The surface covered by this nanobody lay on a TonB family protein from Nitrospirota, where the exposed edge of a strand ran beside a helix bearing both hydrophobic and charged side chains. Every structure and every effect on binding described here came from computation, and none was measured.

Target sequence, possibly a single domain of the protein: MEDDDVDMLPEVHVHGLRLHAGQQRRPIPLRMPLPTIPPSLRGEPLDAWMRVRFLVKATGEATMVVLEPTDHRELTLAAVDVLERWTFLPQMDGDTPVDGELTVKIHFRTP

Starting nanobody: QVQLVESGGGLVQAGGSLRLSCAASGSIFNIVIMGWYRQAPGKERELVAAIYRDGDTYYADSVKGRFTISRDNAKNTVYLQMNSLKPEDTAVYYCNFKKRDEDSNIISSKHYWGKGTPVTVSS

Predicted starting complex, target first:
């Protein structure tokens, strides 16, 4: 099984995005700004992650749900502020847009 | 309940300007994104512009430099100033507010939509 790898900043990694050839496309991010770590958390080592699900309607409208927050509420909220800005192409069934979902894991790590 | 009412649409000649307004009423706390979408006949609805809680903005490439989104938090109103209008801007424009629910251990969001205001740009 191939793990989906992600676009990277030195301290923020997103997992669960994949590019596969096939008949059906999952929702595809069009604009996906990455969260930054709040200044209050930069003075100490950080190793945290969160998991979010995007519900993407056939229209492209997206909502998100945090499935597993980080153990730092300030980090979770700062991340949500940015993740809510993501836009998507909808999932396709042939040429027809359909409702779909995309689950991603975001890992925050400072040395 | 959040109700959104758009205004300011209409018929305008190419090169002209319109200003759309969207007033929100009801329980409007925790609105994190205010924006405008449009849908032309036979096409999918598309995001045109958004303004975020921190004041940052987003514009679709097709409208950059011509459209400006702004807000008045005291009036719970978002505006779209549309300048240098082109026939391809013809669409029904929809106001959209995204509200975040931050209760307890669940953080989720929900969209609220206006009924739309038609804009026609004649050549």
């Amino acid at each position: 099984m191939e793990d989906d790898d992600v676009d990277m900043l030195p301290e923020v990694h997103v997992h669960g995005l994949r590019l596969h050839a096939g008949q059906q496309r999952r929702p595809i991010p069009l604009r996906m700004p990455l969260p930054t770590i709040p200044p209050s958390l930069r003075g100490e080592p950080l190793d945290a992650w969160m998991r979010v699900r995007f519900l993407v309607k056939a229209t492209g409208e997206a909502t998100m749900v945090v499935l597993e927050p980080t153990d730092h509420r300030e980090l979770t909220l700062a991340a949500v502020d940015v993740l809510e800005r993501w836009t998507f192409l909808p999932q396709m069934d042939g040429d027809t847009p359909v409702d779909g979902e995309l689950t991603v894991k975001i890992h925050f790590r400072t040395p | 309940q959040v109700q959104l009412v758009e205004s300011g649409g209409g018929l305008v000649q190419a090169g002209g300007s319109l200003r759309l307004s969207c007033a929100a009423s009801g329980s409007i706390f925790n609105i994190v994104i205010m924006g405008w979408y449009r849908q032309a006949p036979g096409k999918e609805r598309e995001l045109v512009a958004a303004i975020y809680r921190d004041g940052d903005t987003y514009y679709a490439d097709s409208v950059k430099g011509r459209f400006t989104i702004s807000r008045d938090n005291a009036k719970n109103t978002v505006y779209l100033q549309m300048n240098s209008l082109k026939p391809e801007d013809t669409a029904v424009y929809y106001c959209n507010f995204k509200k975040r629910d931050e209760d307890s251990n669940i953080i989720s969001s929900k969209h609220y939509w206006g009924k739309g205001t038609p804009v026609t740009v004649s050549s």

Residues are numbered sequentially along each chain, without an antibody numbering scheme, and every swap was in the binder. In the starting model, the binder's CDR3 followed the target strand from E61 to V66, with I107 and S109 pairing backbone to backbone and framework residue W113 meeting E61. Along the target helix, binder R100 formed salt bridges with D81 and E84, CDR1 rested against E84, and CDR2 gathered around R85.

The first round swapped I to V at position 31, I to G at position 33 and Y to F at position 52. The predicted effect was negative. Binder I31 had made no steady contact, but I33 had rested against target E84 and Y52 against target R85. The variant could not be placed reliably on the target. Removing the side chain at 33 may have cost support beside the helix, though the swaps were not tested separately.

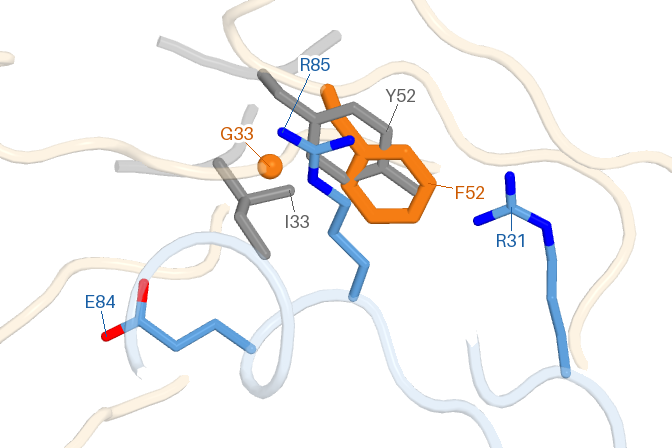
Y to F at position 52 and I to G at position 33 are shown with target R31, E84 and R85, with old side chains gray, new ones orange and target residues blue. Throughout, dashed lines are the polar contacts of just the one model drawn; only those that persist from model to model count as bonds in the text.

Round two changed V to N at position 32, in CDR1, with a negative predicted effect. The valine had only grazed target E84. An amide could in principle donate a hydrogen bond to that carboxylate, yet no dependable complex emerged, and so marginal a starting contact did not explain why.

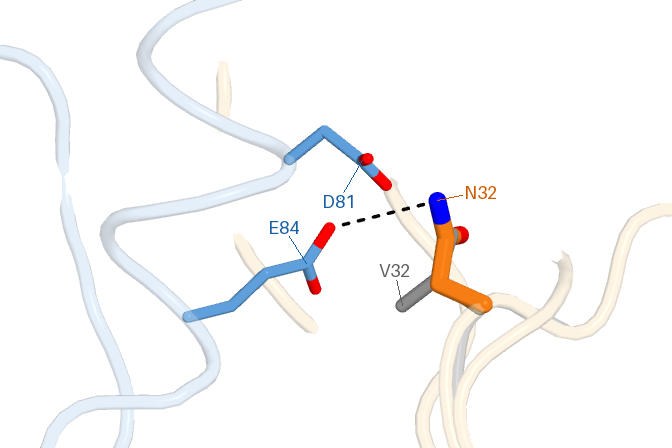
V to N at position 32 is shown with target D81 and E84.

Round three paired V to N at position 32 with S to V at position 109, and the predicted effect was negative. Binder S109 had bonded to the backbone of target M64 through both its main chain and its hydroxyl, and valine has no hydroxyl. The binding mode was again uncertain. Since N32 alone had already done that, the round said little about valine.

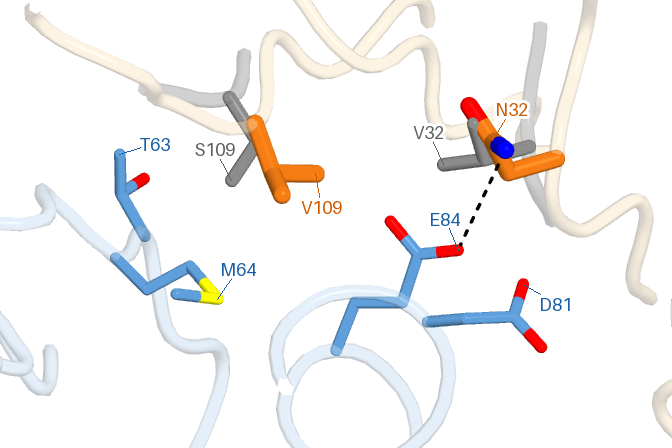
S to V at position 109 and V to N at position 32 appear with target T63, M64, D81 and E84.

Round four swapped I to T at position 33 and S to V at position 109. The predicted effect was large and positive. Where binder I33 had simply leaned on target E84, threonine hydrogen-bonded to it. Binder V109 kept the main-chain pairing with target M64 and nestled against M64 and E84, while binder R100 gained contact with target L77. A hydroxyl suits a carboxylate, and valine suits both a strand conformation and a methionine neighbour, so either swap or both could have been responsible. The design with T33 and V109 became the running best.

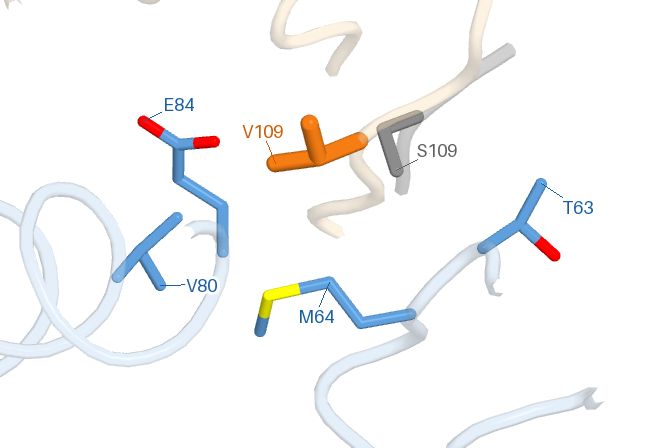
S to V at position 109 is shown with target T63, M64, V80 and E84.

In round five, Y to W at position 52 and D to G at position 56 had a strongly negative predicted effect. Both original CDR2 residues had engaged target R85, the tyrosine by lying against it and the aspartate through a salt bridge. The variant had no trustworthy placement. Enlarging the ring while removing a charge may have unsettled the site around the arginine.

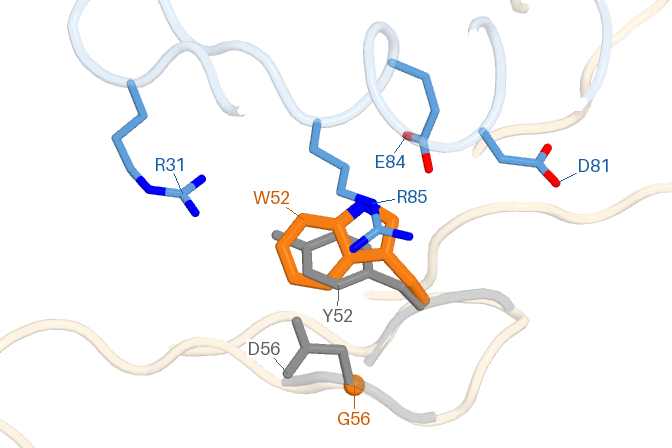
Y to W at position 52 and D to G at position 56 are shown with target R31, D81, E84 and R85, the variant laid onto the earlier design's pose.

Round six made D to E at position 54 and D to P at position 56, for a large negative predicted effect. Each aspartate had formed a salt bridge with target R85. Glutamate keeps the charge on a longer arm, whereas proline removes it and constrains the backbone. A distorted CDR2 turn was one possible cause, but the complex was too uncertain to check.

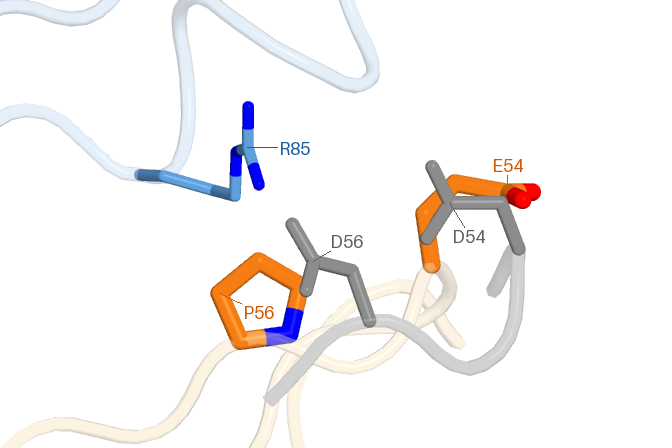
D to P at position 56 and D to E at position 54 are shown with target R85.

Round seven combined Y to Q at position 52, I to W at position 107 and V to F at position 109. The predicted effect was strongly negative. Binder I107 had fitted against target V66 and V80, and binder V109 against target M64 and E84, while Y52 had flanked target R85. No reliable binding mode remained. The large rings may have crowded the space between strand and helix, although the CDR2 swap could also have contributed.

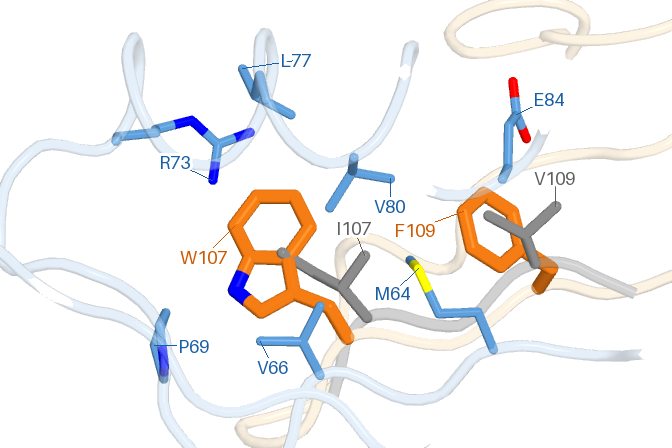
I to W at position 107 and V to F at position 109 appear with target M64, V66, P69, R73, L77, V80 and E84.

Round eight tried V to N at position 32 on the design carrying T33 and V109. The predicted effect was neutral, and the running best was unchanged. The asparagine kept the valine's contact with target E84 and added hydrogen bonds to target D81 and E84, but binder K98 lost a salt bridge to E84. These changes may have offset each other. The same swap had set back the starting design, so its effect depended on the surrounding sequence.

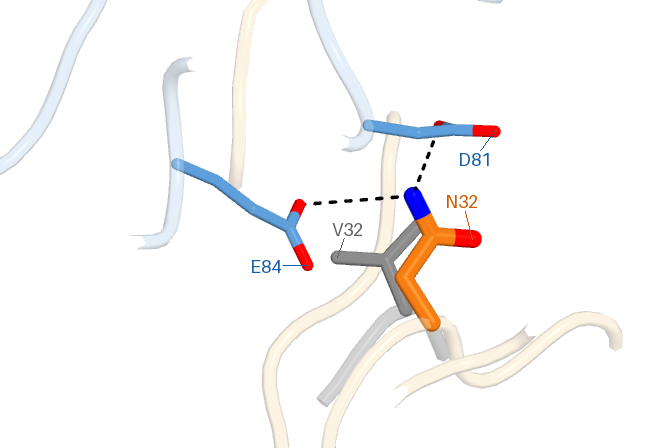
V to N at position 32 is drawn with target D81 and E84.

Round nine swapped Y to R at position 52, I to V at position 107 and S to G at position 108, and the predicted effect was large and negative. The old residues had touched target R85, the V66 and V80 patch, and V65, respectively. The variant could not be positioned with confidence. Arginine may have repelled R85, while the CDR3 swaps trimmed hydrophobic surface and put flexible glycine into a paired strand.

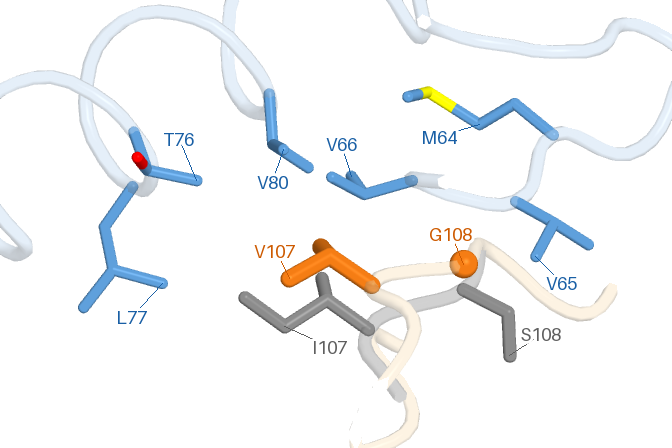
I to V at position 107 and S to G at position 108 are shown with target M64, V65, V66, T76, L77 and V80, the variant laid onto the earlier design's pose.

In round ten, H to N at position 111 had a positive predicted effect. The histidine, late in CDR3, had lain against target E61 and hydrogen-bonded to the backbone of target A62. Asparagine kept both interactions and added a hydrogen bond to E61. The gain belonged to this swap alone, probably because the compact amide could satisfy the carboxylate without giving up the strand. N111 joined the running best.

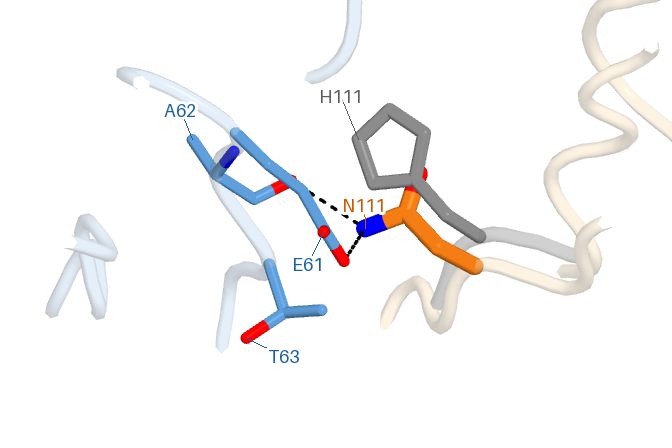
H to N at position 111 is shown with target E61, A62 and T63.

Round eleven changed Y to N at position 52, D to Y at position 56 and I to G at position 106. Its predicted effect was strongly negative. Binder Y52 and D56 had both engaged target R85, while binder I106 had only brushed target V65 and V66. The resulting complex was poorly defined, leaving lost charge pairing in CDR2 and a looser CDR3 as possible causes.

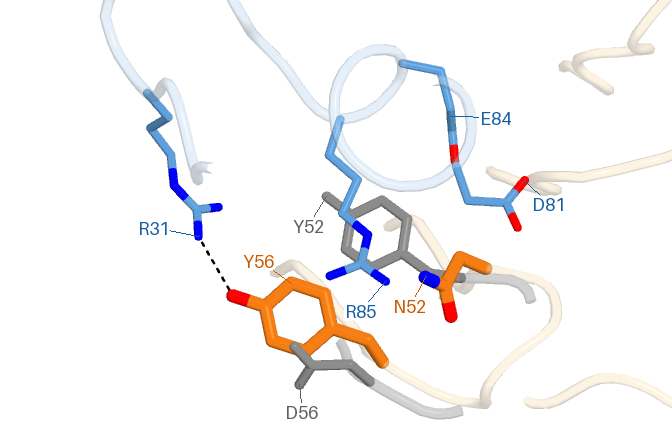
D to Y at position 56 and Y to N at position 52 appear with target R31, D81, E84 and R85.

Round twelve brought Y to F at position 58, K to Y at position 98 and I to P at position 106, with a large negative predicted effect. Binder Y58 had rested on target R31, binder K98 had hydrogen-bonded to the backbone of target E84, and binder I106 had been peripheral. No credible placement was found. A ring replacing the flexible lysine, or a proline just before the paired strand, could each have been disruptive.

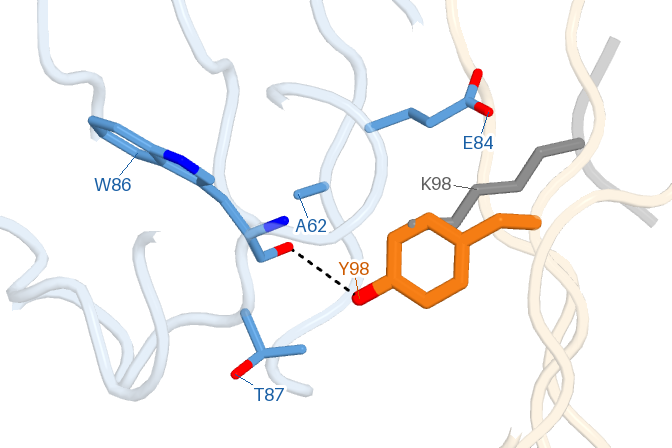
K to Y at position 98 is shown with target A62, E84, W86 and T87.

Round thirteen swapped V to N at position 32, R to K at position 53 and D to E at position 101. The predicted effect was positive. Binder K53 settled against target D81, which the arginine had only skimmed, and binder T33 gained a main-chain hydrogen bond to target E84. However, N32 touched the helix more lightly than valine had, and position 101 made no steady contact before or after. Binder K98 also lost its bond to the E84 backbone, and binder R100 its salt bridge to D81. A closer seating of CDR1 and CDR2 may have outweighed those losses, but no single swap could be credited. N32, K53 and E101 all entered the running best.

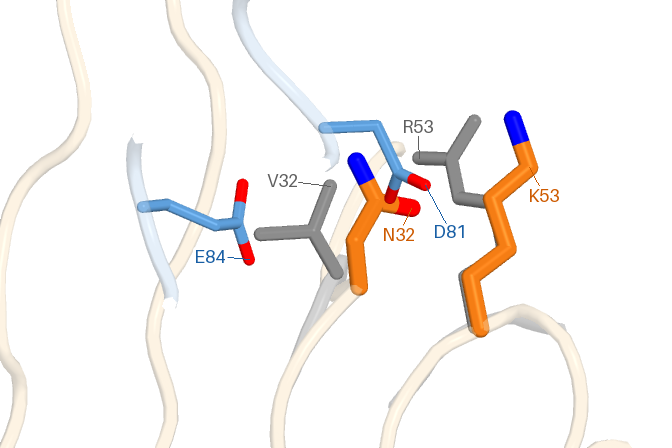
V to N at position 32 and R to K at position 53 are shown with target D81 and E84.

For round fourteen, S to V at position 108 and V to Y at position 109, the predicted effect was negative. Position 108 stayed against target V65. The tyrosine kept the pairing with target M64, reached V80 and hydrogen-bonded to D81, and binder K98 and R100 regained the bonds just lost. In exchange, binder T33 lost its main-chain bond to target E84, and R100 left target V80. The ring appeared to win its contacts by displacing its neighbours.

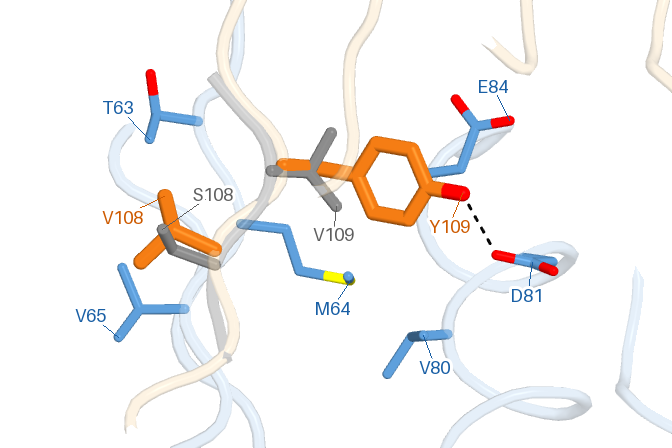
V to Y at position 109 and S to V at position 108 appear with target T63, M64, V65, V80, D81 and E84.

Round fifteen joined D to E at position 56 with V to Y at position 109, and the predicted effect was negative. Binder D56 had by then been only at the fringe of target R85, and the longer glutamate formed a salt bridge with it. Y109 made the same contacts as in the previous round, with the same gains and losses elsewhere. That repetition pointed to tyrosine as the likely liability, although it was never tested alone.

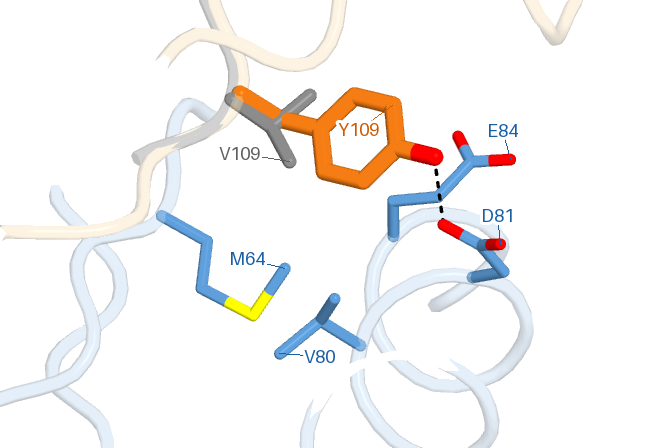
V to Y at position 109 is shown with target M64, V80, D81 and E84.

Round sixteen changed K to N at position 98, which had a negative predicted effect. The lysine had lain along target E84, whereas the shorter, neutral asparagine scarcely reached it. Binder N32 gained contact with E84, but binder T33 lost its main-chain bond there. Length, positive charge or both seemed to matter beside this glutamate.

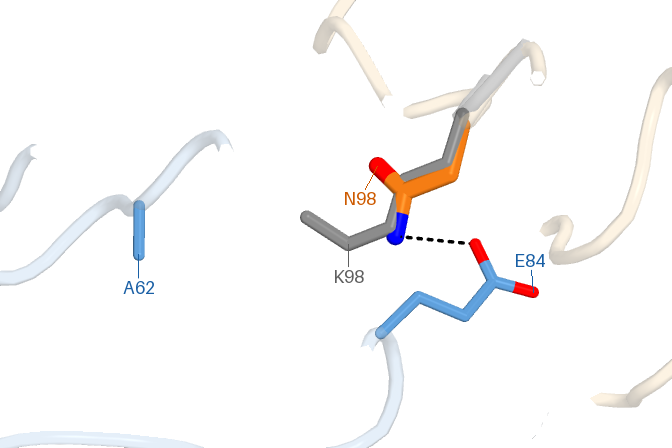
K to N at position 98 is shown with target A62 and E84.

Round seventeen made D to Q at position 54, I to Y at position 107 and S to Y at position 108. The predicted effect was large and negative. The salt bridge from position 54 to target R85 became a neutral hydrogen bond. Binder Y107 kept its pairing with target V66 but left V80, reaching P69, T76 and L77 and hydrogen-bonding to R73, while Y108 stayed on V65. Binder D56 and R100 gained salt bridges, yet T33 again lost its main-chain bond to target E84. The contacts did not fully explain so large a drop, but they suggested that broader reach was a poor substitute for the original fit.

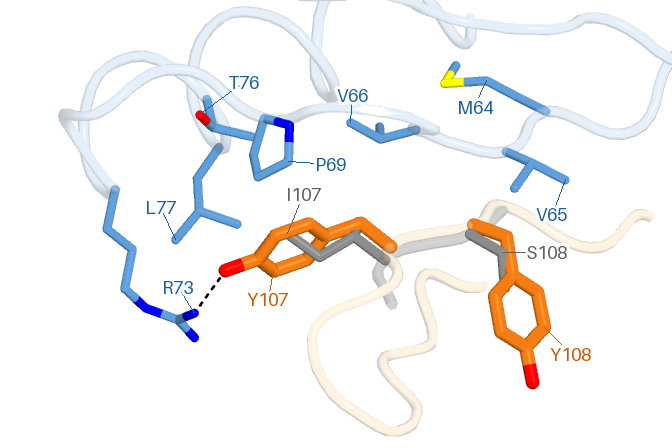
I to Y at position 107 and S to Y at position 108 appear with target M64, V65, V66, P69, R73, T76 and L77.

In round eighteen, Y to S at position 52 and K to N at position 110 had an essentially neutral predicted effect, and neither was kept. Serine made only glancing contact with target R85, and binder D54 lost its salt bridge there. Position 110 remained at the margin of target T63. Meanwhile binder N32 drew against target E84, hydrogen-bonding to it and to the D81 backbone, which may have compensated. Y52 was therefore replaceable in this setting, so the earlier setbacks could not simply be blamed on losing it.

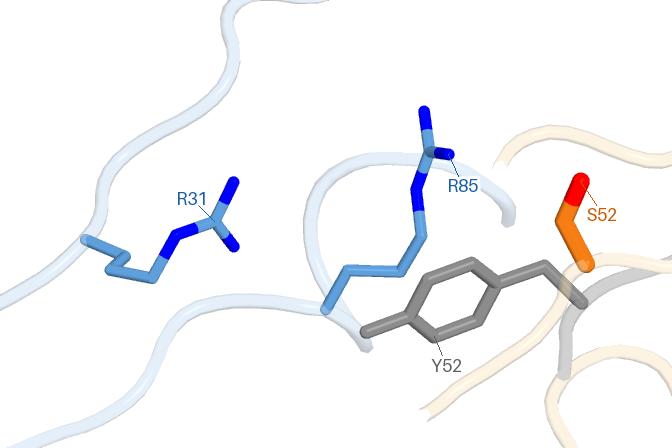
Y to S at position 52 is shown with target R31 and R85.

Round nineteen swapped N to E at position 32, Y to N at position 58 and V to L at position 109, with a strongly negative predicted effect. Binder N32 had sat near target D81 and E84, so glutamate risked repulsion. The other swaps removed the ring lying against target R31 and enlarged the side chain beside target M64. Without a reliable complex, these causes could not be separated.

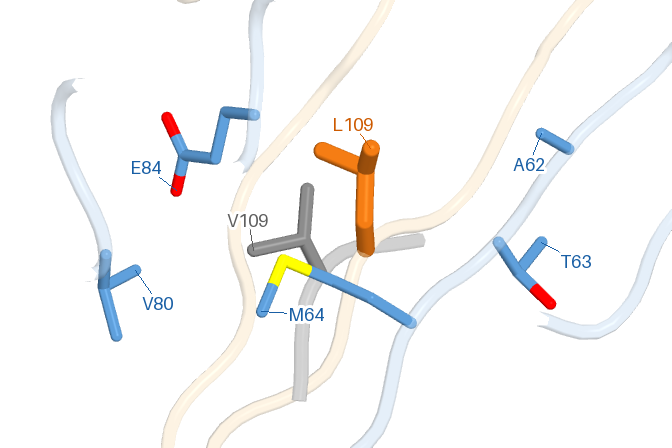
V to L at position 109 is shown with target A62, T63, M64, V80 and E84.

The best design overall was that of round thirteen, carrying N32, T33, K53, E101, V109 and N111. Its predicted binding was far better than that of the starting nanobody, and its interface was modelled with confidence.

Final nanobody: QVQLVESGGGLVQAGGSLRLSCAASGSIFNINTMGWYRQAPGKERELVAAIYKDGDTYYADSVKGRFTISRDNAKNTVYLQMNSLKPEDTAVYYCNFKKREEDSNIISVKNYWGKGTPVTVSS

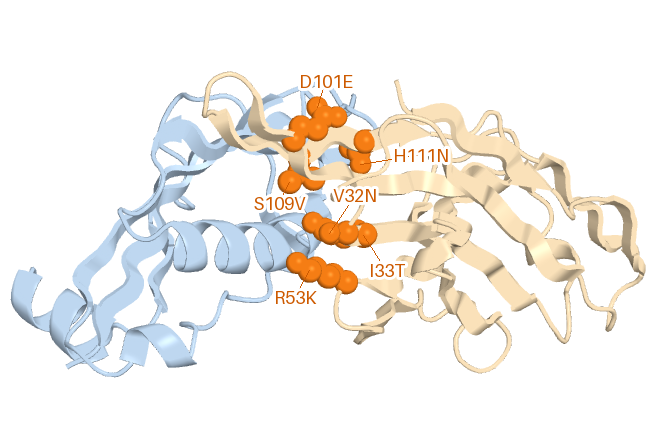
The whole final complex is shown with the target pale blue, the binder pale orange and the side chains that differ from the start as orange spheres.

Along the target strand, the predictions favored a CDR3 paired backbone to backbone with M64 and V66, carrying compact, branched hydrophobic side chains: isoleucine at binder position 107 against target V66 and V80, and valine at 109 against target M64 and E84. Target E61 was best served by hydrogen-bond donors, with asparagine at 111, the one gain traced to a single swap, alongside W113.

On the helix, the predictions favored a small hydroxyl side chain at binder position 33, bonding to target E84 through both side chain and backbone, with lysine at 98 alongside and lysine at 53 against target D81. Binder R100 covered target L77 and V80, though it sat close to the like charge of target R73, which paired with binder E102. Target R85 was met by an acid at 54 and a ring at 52, whose contacts could be traded for others, and target R31 by binder Y58.

The predictions disfavored shortening K98 to asparagine and, on the evidence of combined swaps, aromatic rings at 107 or 109, an acid at 32, and glycine or proline at 56 or 106. Extra hydrogen bonds and salt bridges did not in themselves improve predicted binding, particularly when they came at the expense of the main-chain bond from binder T33 to target E84.